# Side-chain swaps in a minibinder against an Emiliania huxleyi GST C-terminal domain-containing protein

Target, a GST C-terminal domain-containing protein from Emiliania huxleyi: MFAQIKEDILQGVEDRGAIRPPAAINATFAQYLRVLELFVPESGFVHGRTFPTDFPTGADLAVLVALRAGFPFAQALEAAHFDVATRYPKVHALAARTAAAPTVAAYLSKSKTFYARHSSGSVL

Starting binder, 65 residues: MYEKKFSKKEVEKAFKSFEKSVKSLLKKSKNPKESKILRKFLYSIFPIAIENGDNVFIELFLKFS

The two are predicted to dock like this:
Amino acid sequence: MFAQIKEDILQGVEDRGAIRPPAAINATFAQYLRVLELFVPESGFVHGRTFPTDFPTGADLAVLVALRAGFPFAQALEAAHFDVATRYPKVHALAARTAAAPTVAAYLSKSKTFYARHSSGSVL
Amino acid sequence: MYEKKFSKKEVEKAFKSFEKSVKSLLKKSKNPKESKILRKFLYSIFPIAIENGDNVFIELFLKFS
Repeated sequence: MFAQIKEDILQGVEDRGAIRPPAAINATFAQYLRVLELFVPESGFVHGRTFPTDFPTGADLAVLVALRAGFPFAQALEAAHFDVATRYPKVHALAARTAAAPTVAAYLSKSKTFYARHSSGSVL
Repeated sequence: MYEKKFSKKEVEKAFKSFEKSVKSLLKKSKNPKESKILRKFLYSIFPIAIENGDNVFIELFLKFS
């Protein structure tokens, strides 16, 4: 189940380690972010009222990955000049809030792989 | 990777925690087509998050469950 779902989105963004052409990247992100923008919260996180609103959960983390992980997503968005902040402002803001949450920010500042511009398994 | 810091059961628990979060978002969807798109998107990201992060990313899913 994971592998099949994973393959669908990755095929729209990269192929065998190479980022796909800008038109394919744009179509892939627009297909998903258009719908996501309708439902993500303007403030706080996805869980809403069940936790303190200052703590992200798994869906918020997934959005963060999809917008800011160095490979394939951030690299692809950059290559396609895809302006998420203008086109999908709620999704953009959610990723920013998630990245700024204290525990997440600590992880991101220490991670050697999250921002890497190559497939997983980075070398230092 | 997972095997050095997290057992298979811990990864499964992280995934179930992630699923609970996704279901919260899906409850807001009023259209089955939109629900399918959201599910497809978010579920596809979980394995990428594990592959692109170090073992600390598993801890984030567990901490925020």

The binder's three helices lay across a largely helical, hydrophobic site. Helix 1 met target Phe39 and Thr57 to Ala59, helix 2 ran past target Ile9, Tyr32, Ala66 and Phe73, and helix 3 faced target Leu61, Thr103 and Tyr107. All structures were computed, so every effect on binding is a prediction rather than a measurement.

## The amino-terminal loop and helix 3

Round 1 tested E3D, at a binder loop glutamate with no stable target contact. The predicted effect on binding was essentially null. Aspartate made no contact either, which probably explains why shortening the side chain mattered little. The starting binder remained the best design so far.

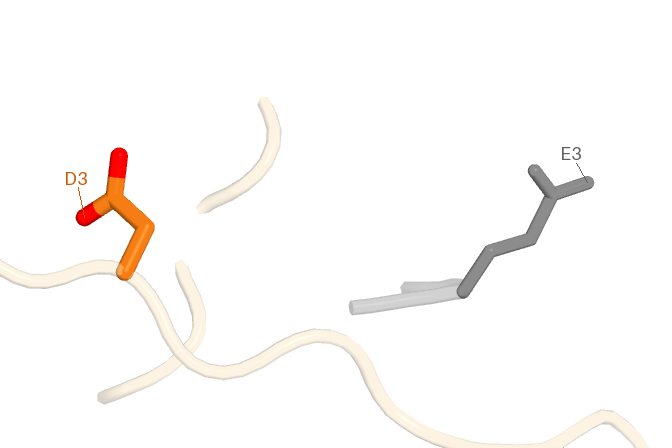
E3D, with no target residue close enough to draw; close-ups show old side chains in gray, new ones in orange and target residues in blue. Each close-up shows one of several predicted models, with close polar atoms joined by dashes; the text counts only contacts that most of the models share.

Round 2 tested E59H, at a helix 3 glutamate that also lacked a lasting contact. Predicted affinity stayed about level, and the swap was not kept. Histidine found no partner, and binder Lys40 lost its packing against target Asp8 at no evident cost.

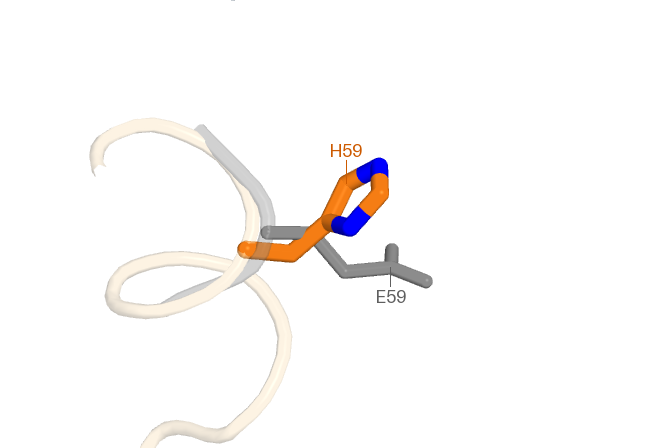
E59H, with no target residue near enough to appear.

## Helix 2 and its flanking contacts

Round 3 combined K28E+F41R+I48F. Binder Lys28 had touched target Phe39; Phe41, target Ile9, Tyr32, Leu36 and Ala66; and Ile48, target Lys6, Leu10 and Phe73. Predicted recognition was far poorer than in the best design so far. The variant could not be placed reliably. Burying arginine's charge among hydrophobic residues was a plausible cause, though the swaps were not separated.

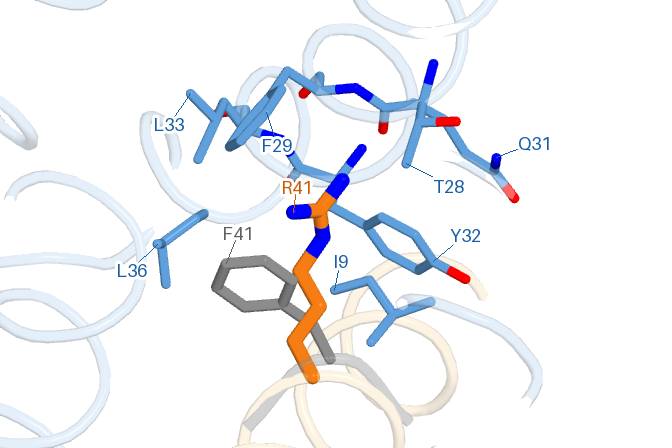
F41R among target Ile9, Tyr32, Leu33 and Leu36.

Round 4 examined I45Y+D54W+F64I. Binder Ile45 had rested against target Ala62, Val65, Ala66 and Phe73, Asp54 had grazed target Tyr107, Ser111 and Thr113, and Phe64 had covered target Phe55 to Thr57, Thr103 and Val104. Modelled binding was greatly diminished, and no dependable arrangement emerged. Tyrosine may have been too large and polar for the space isoleucine filled.

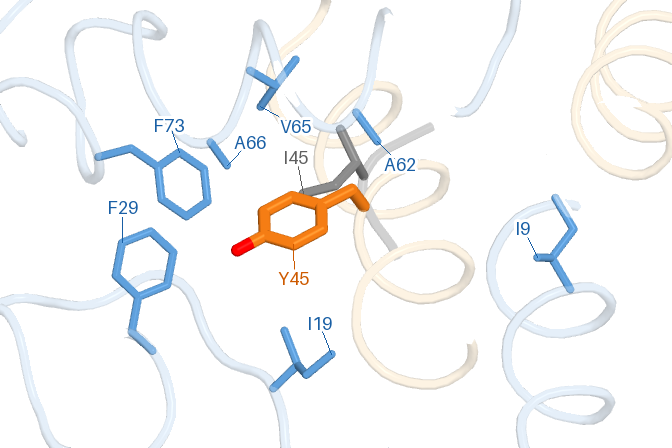
I45Y beside target Ala62, Val65, Ala66 and Phe73.

Round 5 introduced F15W+L38F+I45L. Binder Phe15 had contacted target Phe2, Leu38 had met target Val35, Leu36 and Phe39, and Ile45 had occupied the patch around target Val65. The predicted effect was strongly unfavorable. The binder's position became uncertain although all three residues stayed hydrophobic, suggesting that size and shape mattered too.

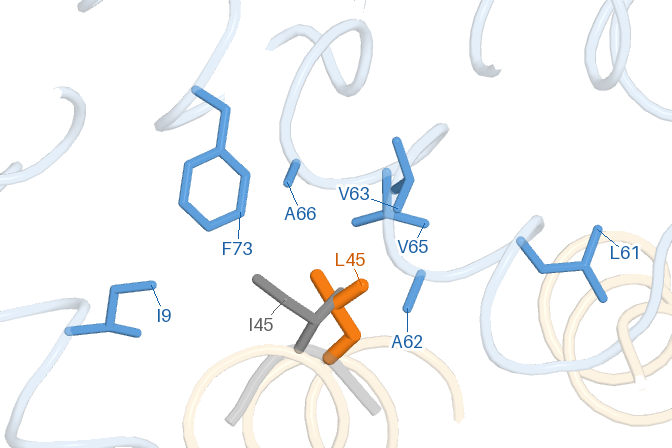
I45L near target Ala62, Val65, Ala66 and Phe73.

Round 6 applied S21P+K40Y+D54E. Binder Ser21 had hydrogen-bonded to target Thr57 and the backbone of Gly58 and Ala59, Lys40 had met target Tyr32 and formed a salt bridge with Asp8, and Asp54 had made only glancing contacts. Computed affinity dropped sharply, without a well-defined complex. Proline lacks serine's hydroxyl and disrupts helices, while tyrosine cannot form the salt bridge; either could have contributed.

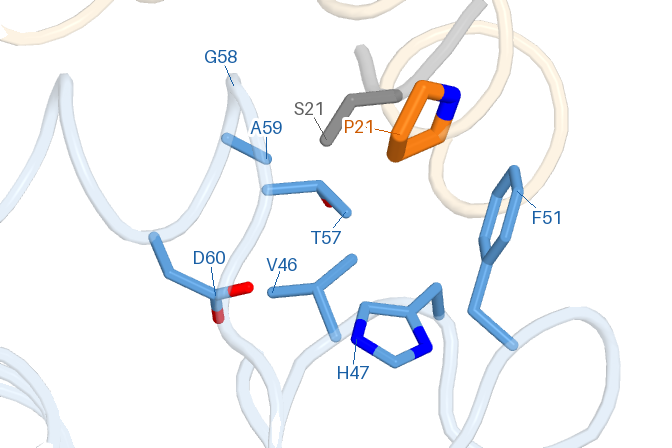
S21P next to target Thr57, Gly58 and Ala59.

Round 7 made the swaps F41W+S44I+L60E. Binder Phe41 had lain between target Ile9 and Tyr32, Ser44 against target Ile5 and Ile9, and Leu60 against target Leu61, Thr103 and Tyr107. Predicted recognition fell far below that of the best design so far, and the docking was unreliable. Crowding on helix 2 and a charge in a hydrophobic contact were both possible causes.

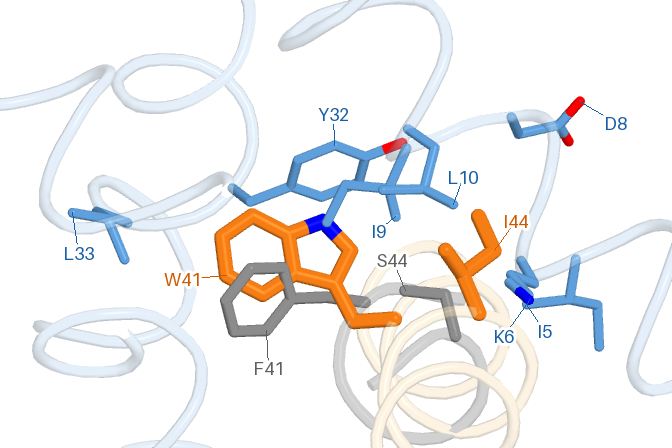
F41W+S44I facing target Ile5, Ile9 and Tyr32.

## The faces of helices 1, 2 and 3

Round 8 examined F15K+F18T+L60I. Binder Phe15 had touched target Phe2, Phe18 target Gly58, and Leu60 target Leu61, Thr103 and Tyr107. Predicted binding was much weakened. Lys15 made no steady contact, Thr18 still met target Gly58, and Ile60 kept target Leu61 but exchanged Thr103 and Tyr107 for Val104. The salt bridge to target Asp8 and some helix 2 packing also disappeared, suggesting a widespread loosening.

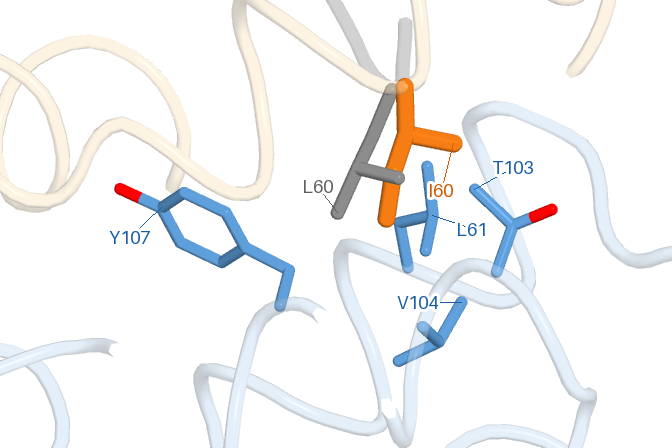
L60I with target Leu61, Thr103, Val104 and Tyr107.

Round 9 tested I37L+V56I+F64H. Binder Ile37 had contacted target Tyr32 and Val35, Val56 target Tyr107, and Phe64 the patch around target Phe55 and Thr103. The predicted effect was favorable, and this became the best design so far. Leu37 added target Gln31 and Ile56 added target Phe114, while the backbones of binder Asn55 and Ile56 hydrogen-bonded to target Tyr107. His64 had no stable contact at this stage. Better seating around target Tyr107 may have outweighed that loss, but no swap was isolated.

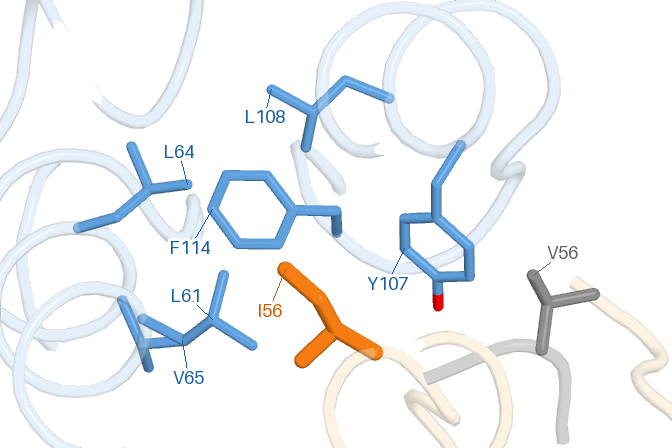
V56I beside target Leu61, Tyr107 and Phe114.

Round 10 added F41L+E51P+F61M. Binder Phe41 had spanned target Ile9, Tyr32, Leu33, Leu36 and Ala66, Glu51 had brushed target Leu10, and Phe61 had met target Thr57, Gly58 and Leu61. Predicted affinity fell steeply. The binder shifted and lost hydrogen bonds to target Phe71 and Tyr107. Leu41 retained only target Tyr32 and Leu36, Met61 only target Gly58, and Pro51 nothing lasting. Losing both rings probably left the interface underfilled, and proline may have strained helix 2.

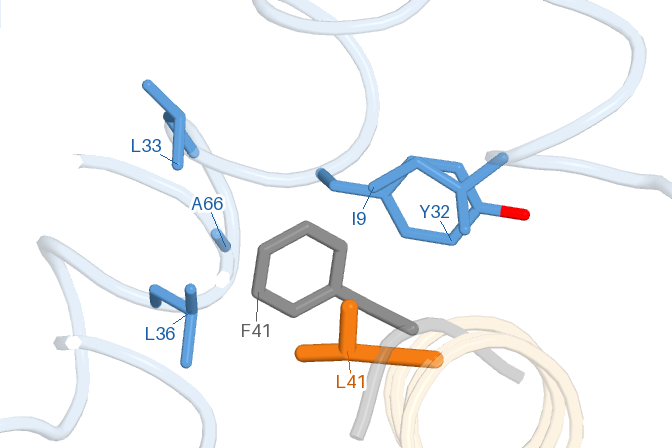
F41L among target Ile9, Tyr32, Leu33, Leu36 and Ala66.

Round 11 tested F18L+Y43L+P47E. Binder Phe18 had touched target Gly58 and Pro47 target Ile5, while Tyr43 no longer had a steady partner. Predicted recognition improved over the best design so far, and all three swaps were carried forward. Leu18 kept target Gly58, and Leu43 and Glu47 both reached target Phe2. Binder Leu26 and Leu42 gained target Phe39 and Ala62, respectively, although contacts to target Leu10 and Leu36 were lost. Removing proline may have let helix 2 settle, but the swaps shared the credit.

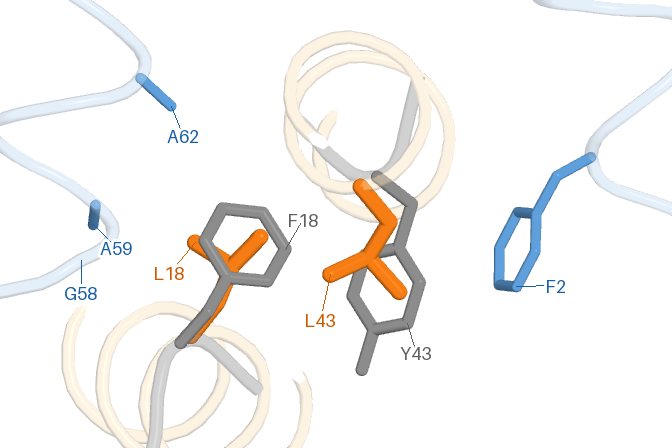
F18L+Y43L near target Phe2, Gly58, Ala59 and Ala62.

Round 12 examined L18K+S21A+I56V. Binder Leu18 had lain against target Gly58, Ser21 had hydrogen-bonded along target Thr57 to Ala59, and Ile56 had contacted target Tyr107 and Phe114. Modelled binding was severely diminished, with no trustworthy placement. Valine had been tolerated at position 56 in the starting binder, so the lost hydroxyl and added charge on helix 1 seemed likelier causes.

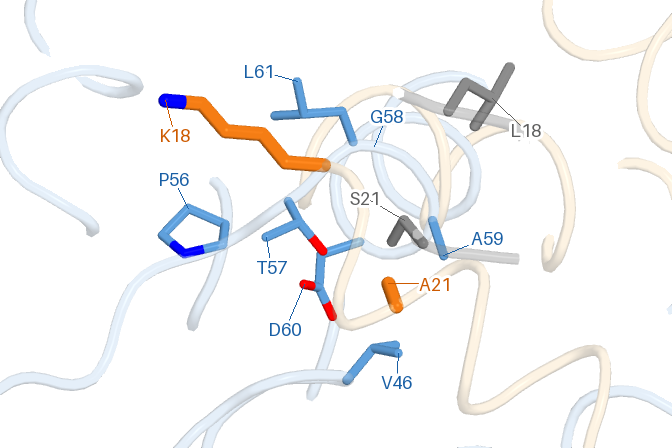
L18K+S21A alongside target Thr57, Gly58 and Ala59.

## Contacts around target Lys6, Gly58 and Phe39

Round 13 tested E51Q, at a binder glutamate that formed a salt bridge with target Lys6. The predicted effect was about neutral, and the swap was not kept. Glutamine hydrogen-bonded to the same lysine, which apparently compensated for the lost charge.

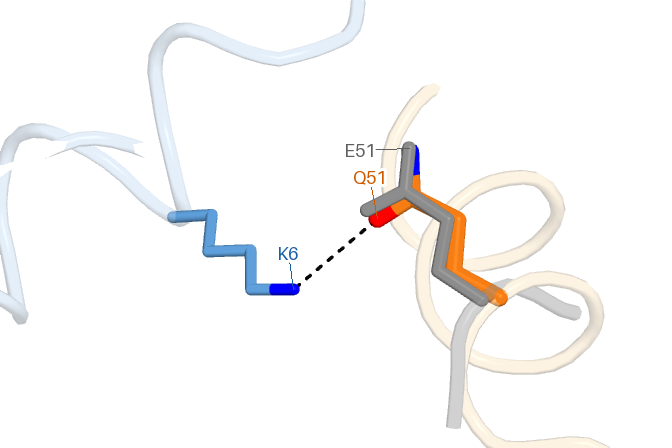
E51Q opposite target Lys6.

Round 14 tested S17W, at a helix 1 serine with no persistent target contact. Predicted affinity rose, making this the best design so far. Tryptophan covered target Thr57, Gly58 and Leu61, while binder Leu60 and Lys63 gained target Tyr107 and Thr103, respectively. Glycine has no side chain, so it probably left room for the broad ring to bury surface that serine could not reach.

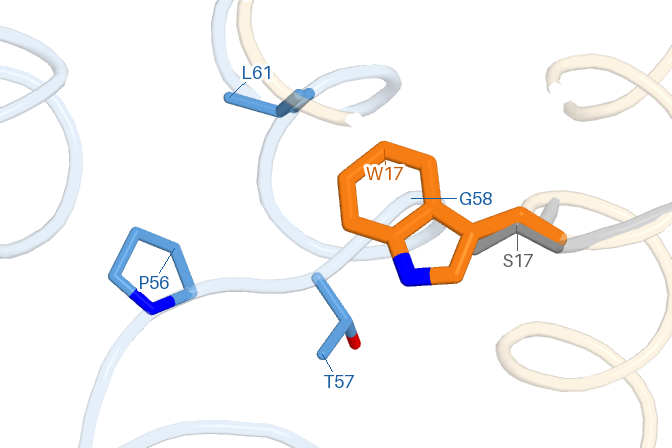
S17W against target Pro56, Thr57, Gly58 and Leu61.

Round 15 combined L25V+L26W+I45L. Binder Leu25 had touched target Phe39 and Val46, Leu26 target Phe39, and Ile45 target Ala62, Val65, Ala66 and Phe73. Predicted recognition was much poorer than in the best design so far. Val25 and Leu45 kept the same partners, but Trp26 engaged nothing steadily and binder Leu60 lost target Tyr107. These changes only partly explained so large a drop.

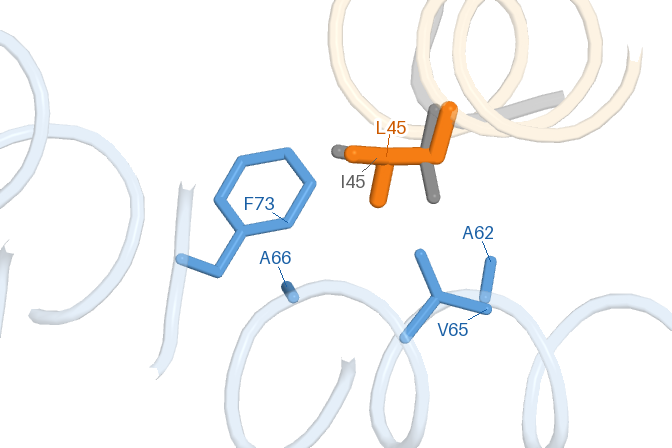
I45L with target Ala62, Val65, Ala66 and Phe73.

## The start of helix 2 and the approach to helix 3

Round 16 examined E34Q, at a binder glutamate resting against target Val35. Predicted binding was largely unaffected, and glutamate stayed. Glutamine kept the contact, suggesting that it did not depend on charge.

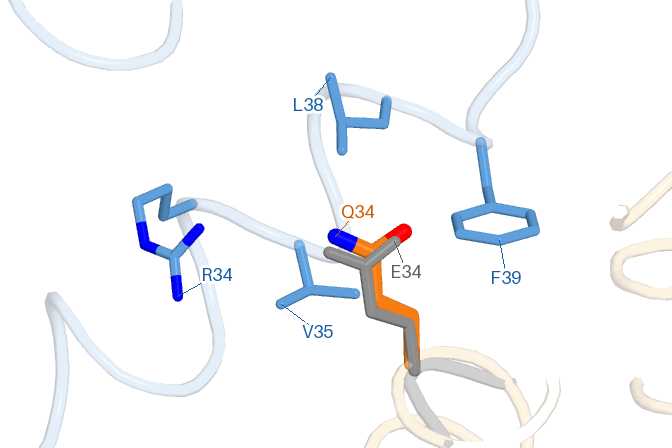
E34Q near target Arg34, Val35, Leu38 and Phe39.

Round 17 tested E34K, replacing the same glutamate beside target Val35. The computed effect was negligible, so this swap was also left out. Lysine touched target Val35 and Leu38, probably through its hydrocarbon stem, with its charge left exposed.

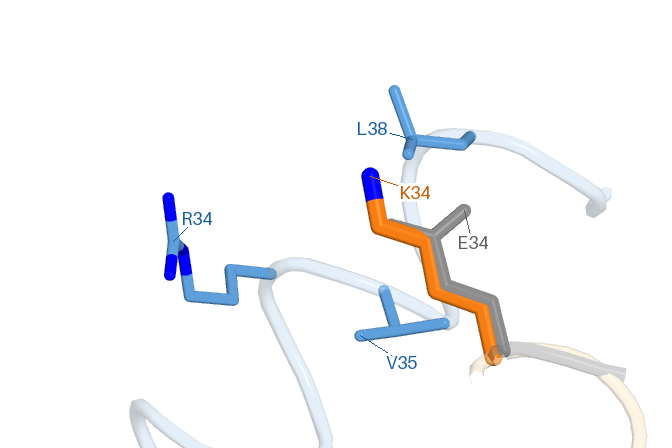
E34K near target Arg34, Val35 and Leu38.

Round 18 applied L38W+D54E+H64F. Binder Leu38 had contacted target Val35, Leu36 and Phe39. Asp54 by now hydrogen-bonded to target Tyr107, Thr113 and the Phe114 backbone, and His64 touched target Phe55 and hydrogen-bonded to Thr103. Predicted affinity went down. Trp38 kept the same partners and Glu54 the same hydrogen bonds, but Phe64 could not form the bond to target Thr103. Binder Leu26 also lost target Phe39, and Asn52 its hydrogen bond to target Phe71. These losses may together have caused the decline.

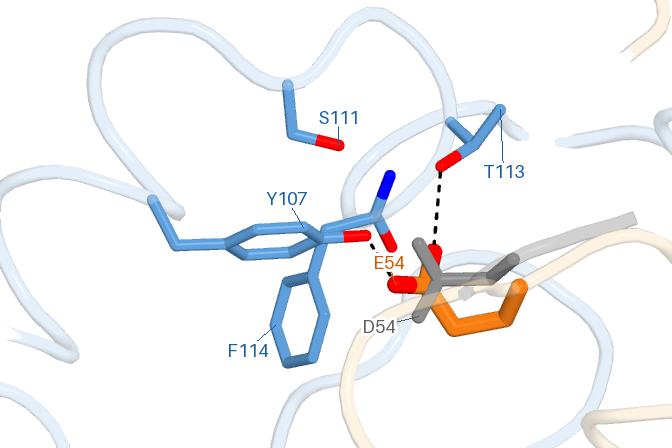
D54E beside target Tyr107, Ser111, Thr113 and Phe114.

Round 19 tested L26G+E34D+F57Y. Binder Leu26 had met target Phe39, Glu34 target Val35, and Phe57 target Leu61, Ala62 and Val65. Predicted recognition was far below that of the best design so far. Gly26 lost its contact, Asp34 added target Phe39, and Tyr57 kept its partners and hydrogen-bonded to the target Ala62 backbone. Glycine may have destabilized helix 1, and burying a hydroxyl may have cost more than the new bond returned.

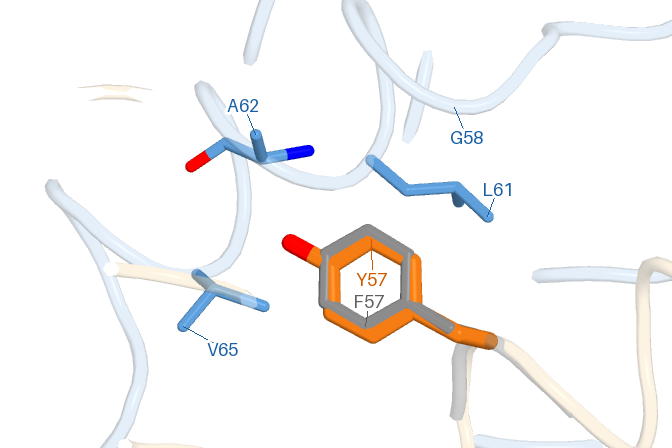
F57Y among target Gly58, Leu61, Ala62 and Val65.

## The complete interface

The best design overall came from round 14 and carried S17W+F18L+I37L+Y43L+P47E+V56I+F64H. Its predicted binding was far better than that of the starting binder, and its interface was modelled with confidence.

Final binder: MYEKKFSKKEVEKAFKWLEKSVKSLLKKSKNPKESKLLRKFLLSIFEIAIENGDNIFIELFLKHS

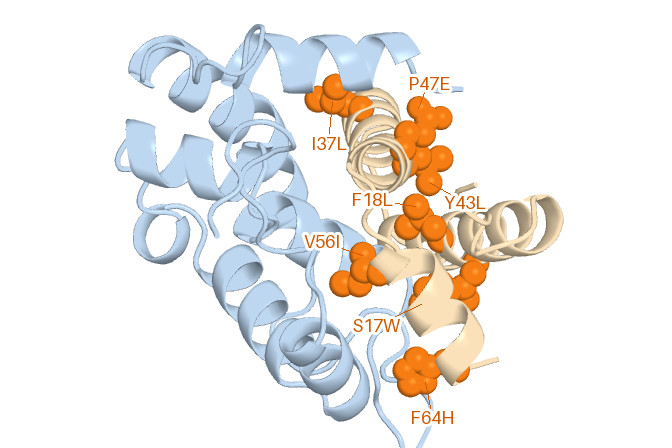
The final complex, with the target in pale blue, the binder in pale orange and side chains that differ from the start as orange spheres.

The predictions favored a close-fitting hydrophobic center: binder Phe41 between target Ile9, Tyr32 and Ala66, Ile45 and Ile48 against target Phe73, and Phe57 against target Leu61 and Val65. Binder leucines 25, 26 and 38 surrounded target Phe39, while Ile56 and Leu60 flanked target Tyr107. A large aromatic at binder position 17, over target Gly58, was the only gain traced to a single swap.

The favored polar groups were binder Ser21 at target Thr57 and Ala59, Asp54 at target Tyr107 and Thr113, and His64 at target Thr103. Binder position 51 accepted glutamate or glutamine opposite target Lys6, position 34 accepted long side chains of either charge or none, and positions 3 and 59 each tolerated the swap tried.

The predictions disfavored variants that put charge into hydrophobic contacts, resized Phe41, removed the Ser21 hydroxyl, or introduced proline or glycine into the helices. Because those swaps came in combinations, each is a caution rather than an isolated effect.